The target was the Immunity protein 63 domain-containing protein from Moraxella.

Target sequence: MVLYSLGIQLLHIEQIFKMKAEIKEILETENFGYLKDYYPENPNDFCINISMEIGIFGQEGTDYFYTSICSFDYLNQLKGQQKTFHQRELIIMEKYDYQAIMAHLNRIVTMYDENDWHTLANQLNKYFLWEFDDYRP

Starting binder sequence: MEIDLTKLLGNRPKLQAFRRAFRMVDREIKAELKEMGFSEEEVKEIKKEIMKPIYQKYYPKFLEYLRRELEQ

All structures and binding effects described here came from computation rather than measurement.

The first round changed Arg20 to Lys in the binder's first helix, where the arginine formed a salt bridge with target Asp134 but lay near the like-charged Arg136. With this variant, binding was expected to stay about level with the starting design, which was retained. The lysine made no lasting contact, suggesting that the bridge, offset by nearby repulsion, had been worth little.

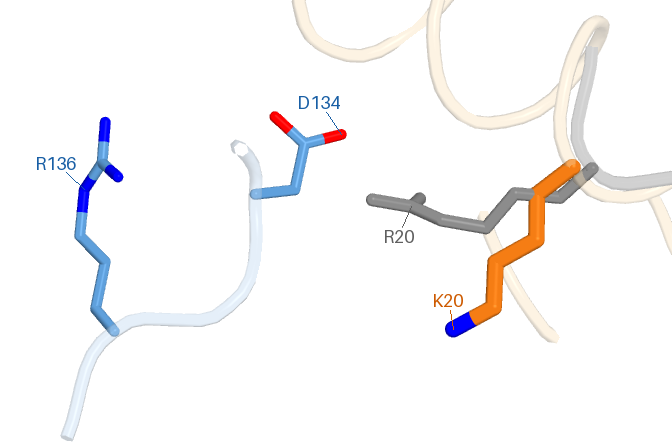
Arg20 to Lys beside target Asp134 and Arg136, with the old side chain gray, the new one orange and target residues blue. Dashes in these pictures mark polar contacts in a single prediction; a bond that most other predictions lack is treated as absent in the text.

The second round combined Leu8 to Tyr with Lys47 to Tyr. Leu8, in the binder's opening loop, grazed target Asn49, while Lys47, in the second helix, paired with target Glu25. The combination was predicted to weaken binding greatly and was dropped. The complex could not be modelled reliably, so the lost charge and the added bulk remained only possible causes.

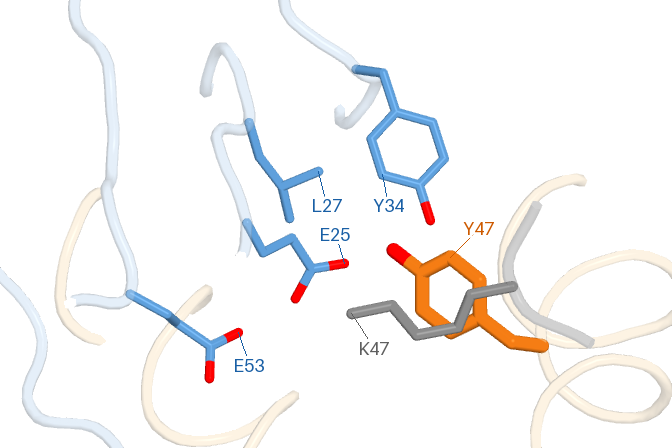
Lys47 to Tyr, laid onto the earlier design's pose, near target Glu25, Leu27, Tyr34 and Glu53.

The third round changed Lys47 to Arg and Tyr55 to Phe, both in the second helix. Lys47 bridged to target Glu25, and Tyr55 rested against target Phe32. With both adopted, the target was predicted to be held more tightly, and this became the best design so far. Arg47 kept the bridge and also reached target Tyr34, while Phe55 stayed against Phe32. Arginine's flat, charged end suits both acidic and aromatic neighbours, although either change could have supplied the gain.

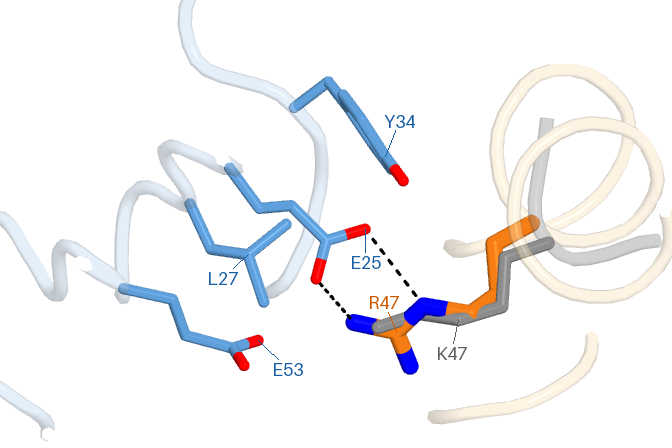
Lys47 to Arg near target Glu25, Leu27, Tyr34 and Glu53.

Next came Arg19 to Tyr in the first helix. The arginine lay against target Tyr66 and Glu89, forming a salt bridge with the latter and a hydrogen bond with Ser68. Binding was expected to increase relative to the best design so far, and the change was kept. Tyr19 hydrogen-bonded to target Asn49 and nestled among Asn49, Tyr66 and Leu129. A ring with a polar tip apparently suited this partly hydrophobic surface better than a charge did.

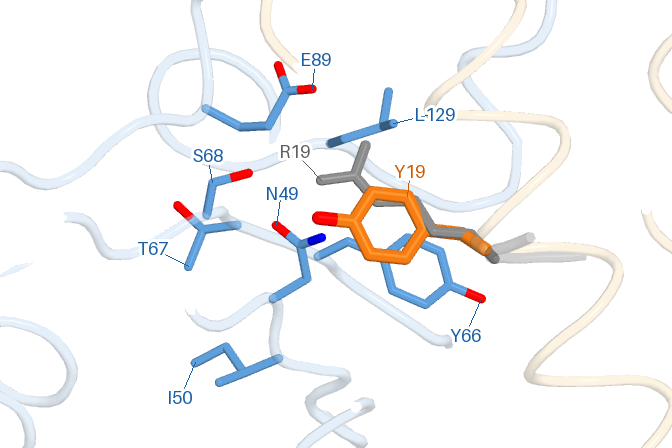
Arg19 to Tyr among target Asn49, Tyr66, Ser68, Glu89 and Leu129.

The fifth round changed Val25 to Met, at a first-helix position touching target Phe32. Our calculations predicted much weaker binding, and valine stayed. The methionine found no stable partner and the binder shifted, with its Thr6 leaving target Tyr74 and Leu78. The longer side chain probably did not fit the space beside Phe32.

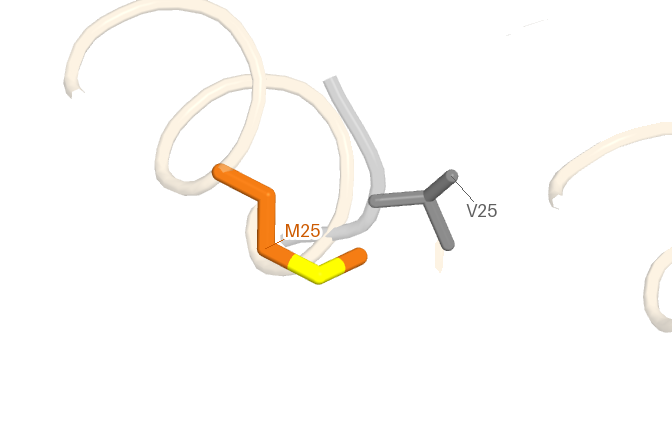
Val25 to Met, with the old binder laid onto the new pose and no target residue close enough to be drawn.

The sixth round changed Met51 to His in the second helix, where methionine also touched target Phe32. The modelled target was held about equally tightly, so the change was not taken up. His51 lay against target Gly33 instead, suggesting that methionine's contact with Phe32 was dispensable.

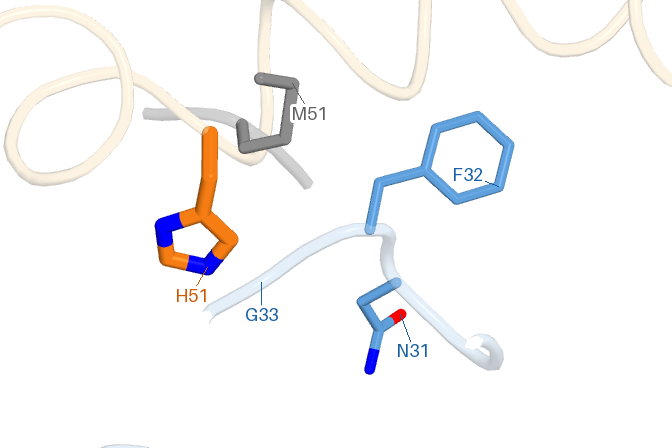
Met51 to His beside target Asn31, Phe32 and Gly33.

In the seventh round, Leu5 to Phe altered a loop residue resting on target Cys47. Binding was expected to decrease relative to the best design so far, and the variant was set aside. Phe5 only brushed target Asn49 and Tyr74, and binder Phe18 lost its contact with Asn49. The rigid ring seemed unable to settle where leucine had.

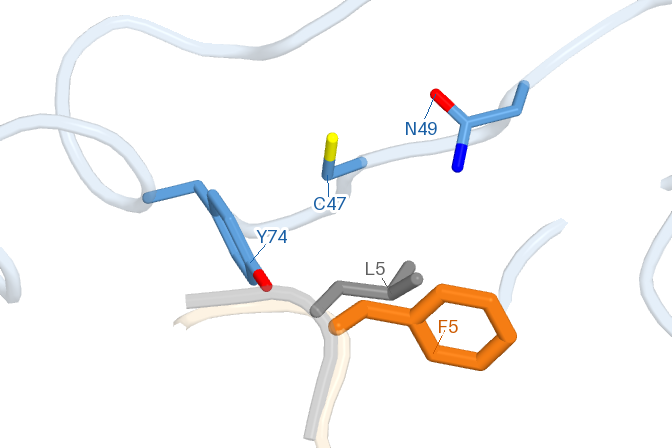
Leu5 to Phe near target Cys47, Asn49 and Tyr74.

The eighth round paired Phe18 to Tyr with Met51 to Glu. Phe18, in the first helix, lay against target Thr29 and Asn49, and Met51 against target Phe32. The pair was predicted to strengthen binding, and both changes were carried forward. Tyr18 preserved the ring's contacts and added a hydrogen bond to Thr29, whereas Glu51 sat near the like-charged target Glu28. The hydrogen bond offered the simpler explanation, but this round did not isolate it.

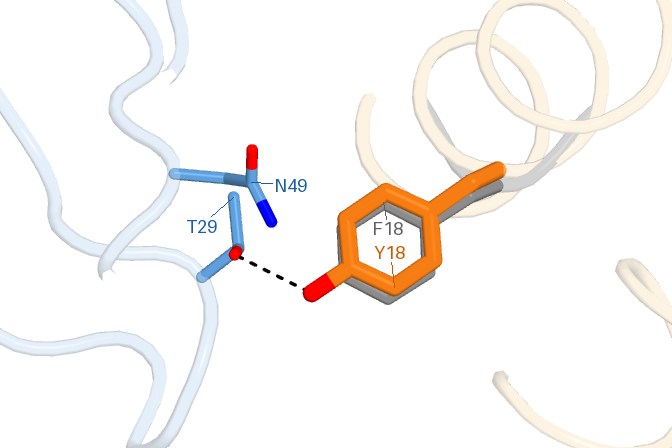
Phe18 to Tyr beside target Thr29 and Asn49.

The ninth round changed Leu5 to Asn and Arg12 to Lys. Leu5 touched target Cys47, while Arg12, in the first helix, bridged to target Glu89 and Asp133 close to the like-charged Arg88. With these adopted, a tighter hold on the target was predicted, giving a new best design so far. Asn5 hydrogen-bonded to the Cys47 backbone and to target Asn49, and lay against Cys47 and Tyr74. Lys12 kept only the Asp133 bridge. A small amide may have anchored the loop by satisfying polar groups that leucine and phenylalanine could not, though the lysine may also have contributed.

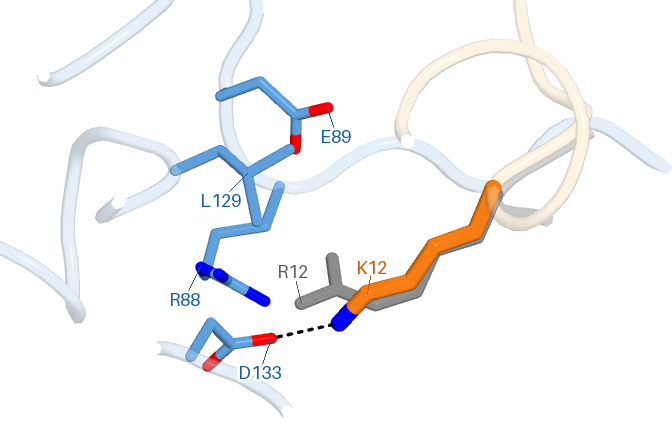
Arg12 to Lys near target Arg88, Glu89, Leu129 and Asp133.

The tenth round combined Leu9 to Gln with Leu15 to Tyr. Leu9, in the loop, sat among target Cys47, Tyr74, Leu78 and Phe85, and Leu15, in the first helix, touched target Gln87. Binding was expected to fall far below that of the best design so far, and both leucines were retained. Tyr15 gained a hydrogen bond to Gln87, but Gln9 left the hydrophobic patch and binder Asn5 lost its hydrogen bonds. Placing a polar group at that patch was the likelier cause.

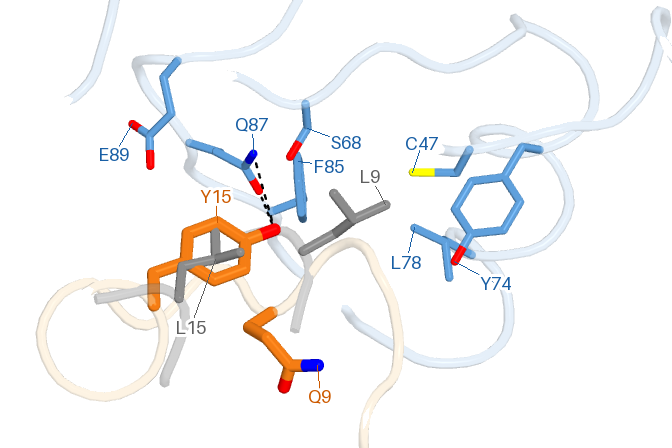
Leu9 to Gln and Leu15 to Tyr, with target Cys47, Tyr74, Leu78, Phe85, Gln87 and Glu89.

The eleventh round changed Tyr58 to Leu in the second helix, where the tyrosine lay against target Phe32. This was predicted to weaken binding sharply and was discarded. Leu58 made no persistent contact with the target, suggesting that the ring's shape or reach mattered more than hydrophobicity alone.

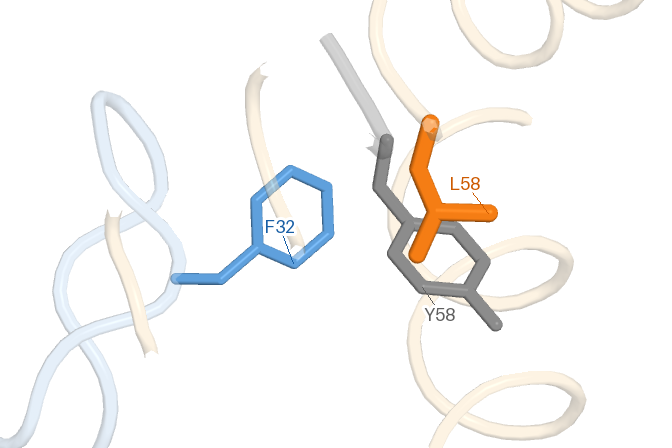
Tyr58 to Leu beside target Phe32.

The twelfth round changed Tyr18 to His, replacing the residue that touched target Thr29 and Asn49 and hydrogen-bonded to the former. The modelled hold on the target was far weaker, so tyrosine remained. His18 kept a hydrogen bond to Thr29 but lost the close fit against both residues, and the binder moved, pulling its Asn5 away from target Cys47. The hydrogen bond apparently could not substitute for a larger, less polar ring.

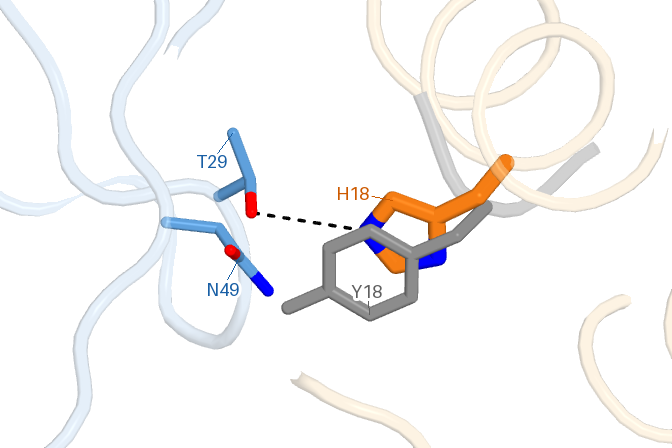
Tyr18 to His beside target Thr29 and Asn49.

In the thirteenth round, Asp4 to Glu accompanied Arg47 to Gln. Asp4, in the loop, had no regular target partner, while Arg47 by then hydrogen-bonded to the backbone of target Phe32 and lay against Tyr34. Binding was expected to decrease greatly, and neither change was kept. Glu4 remained unengaged, and Gln47 touched Tyr34 without the backbone bond. Binder Ile54 and Tyr58 also lost contact with Phe32, so arginine may have helped seat the second helix, although the changes were not separated.

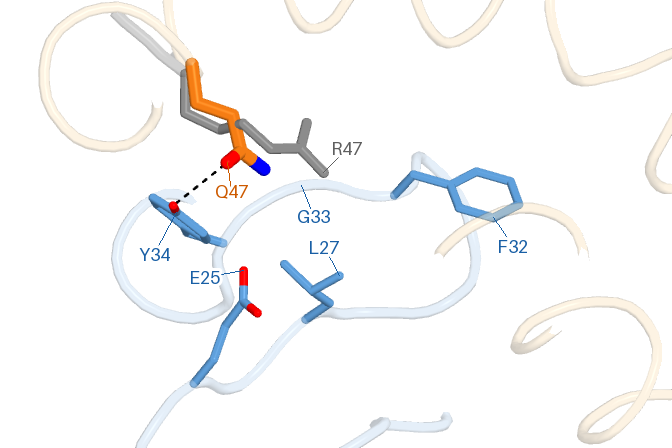
Arg47 to Gln near target Glu25, Leu27, Phe32, Gly33 and Tyr34.

The fourteenth round changed Gln16 to Arg and Tyr18 to Phe. Gln16, in the first helix, skimmed target Leu129, Asp133 and Asp134, while Tyr18 engaged target Thr29 and Asn49. The calculations predicted essentially unchanged binding, and the best design so far stood. Arg16 formed a salt bridge with Asp133, and Phe18 kept the ring contacts without the hydrogen bond. Either a gain offset a loss, or neither the new bridge nor the hydroxyl mattered much.

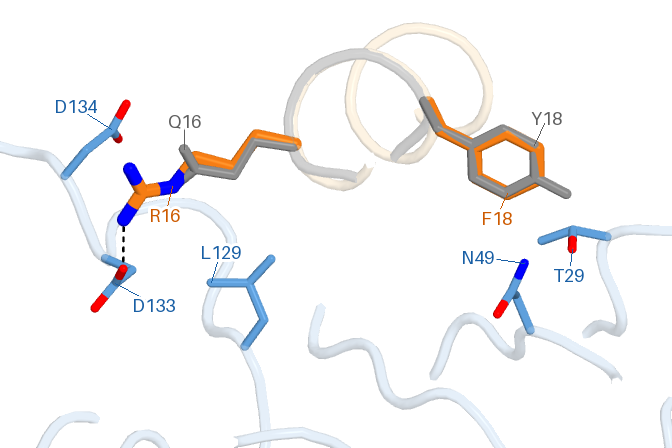
Gln16 to Arg and Tyr18 to Phe, with target Thr29, Asn49, Leu129, Asp133 and Asp134.

The fifteenth round joined Tyr18 to Arg with Phe62 to Gln. Tyr18 lay over target Thr29 and Asn49, and Phe62, in the second helix, met target Phe32. With both adopted, the target was predicted to be held much more weakly, and the variant was abandoned. Arg18 made only glancing contact with target Thr29 and Glu30, Gln62 had no steady partner, and binder Asn5 lost its hydrogen bonds. Removing either ring could have explained the decline.

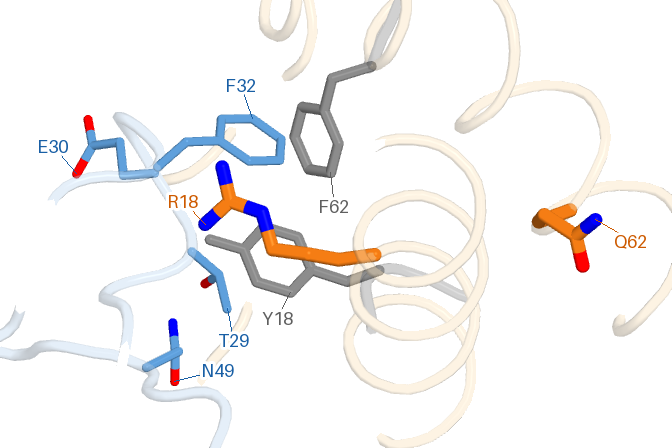
Tyr18 to Arg and Phe62 to Gln, with target Thr29, Glu30, Phe32 and Asn49.

The sixteenth round changed Lys12 to Glu and Ile54 to Arg. Lys12 paired with target Asp133 near Arg88, and Ile54, in the second helix, touched target Phe32. Binding was expected to drop steeply relative to the best design so far, which was retained. Glu12 lost the bridge and faced the like-charged target Glu89, while Arg54 did not engage the target. Charge repulsion and the lost hydrophobic contact were both plausible causes.

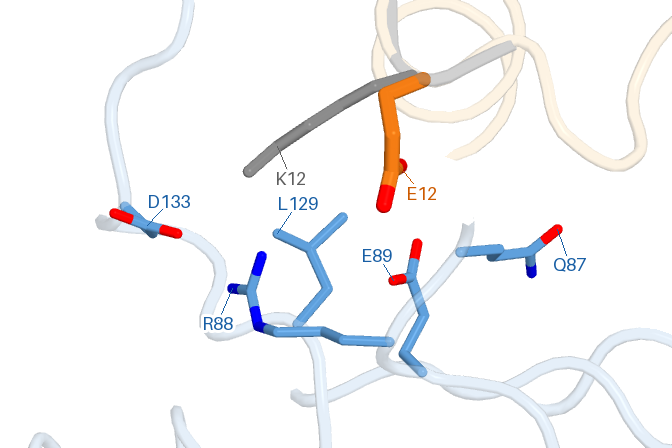
Lys12 to Glu near target Gln87, Arg88, Glu89, Leu129 and Asp133.

The seventeenth round changed Tyr58 to Ile, again replacing the ring beside target Phe32. Much weaker binding was predicted, and tyrosine was kept. Unlike leucine, isoleucine still touched Phe32, so losing that contact could not explain both results. Both variants lost the contacts of binder Asp26 with target Tyr64 and binder Glu51 with target Asn31, hinting that tyrosine helped position the helices.

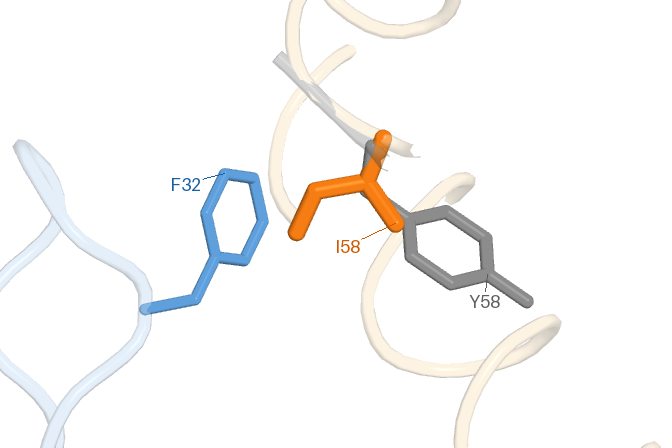
Tyr58 to Ile beside target Phe32.

The best design overall came from the ninth round and was predicted to bind far better than the start, with a confidently modelled interface. It carried Leu5 to Asn, Arg12 to Lys, Phe18 to Tyr, Arg19 to Tyr, Lys47 to Arg, Met51 to Glu and Tyr55 to Phe.

Final binder sequence: MEIDNTKLLGNKPKLQAYYRAFRMVDREIKAELKEMGFSEEEVKEIRKEIEKPIFQKYYPKFLEYLRRELEQ

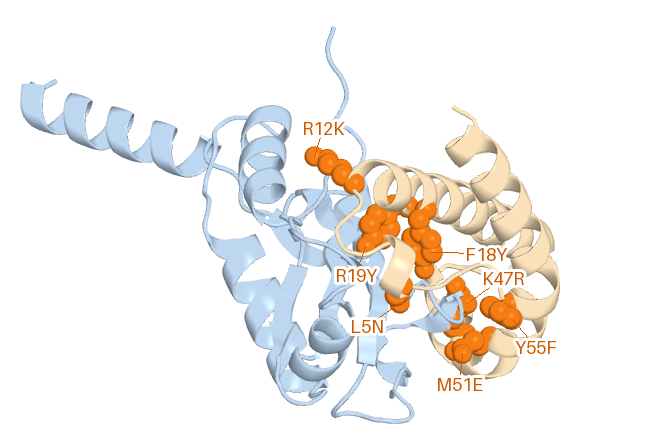
The whole final complex, with the target pale blue, the binder pale orange and side chains differing from the start as orange spheres.

Taken together, the predictions favored surrounding target Phe32 with hydrophobic binder residues: Phe22, a compact Val25, Ile54, and rings at 55, 58, 59 and 62. Across the target's strands, they favored tyrosine or phenylalanine at binder position 18 and tyrosine at 19. In the loop, they favored Leu9 against target Tyr74, Leu78 and Phe85, with a small hydrogen-bonding residue at 5. The preferred design also placed Arg47 against target Tyr34 and the Phe32 backbone, and a positive charge at 12 facing target Asp133. Its Arg23 and Lys30 paired with target glutamates but were never varied, while binder positions 20 and 51 appeared tolerant.

On their own, methionine at 25, phenylalanine at 5, histidine at 18 and leucine or isoleucine at 58 were disfavored. Less certainly, since they were tried only in pairs, the predictions argued against polar residues at 9, 54 and 62, arginine at 18, an acid at 12 and an uncharged residue at 47.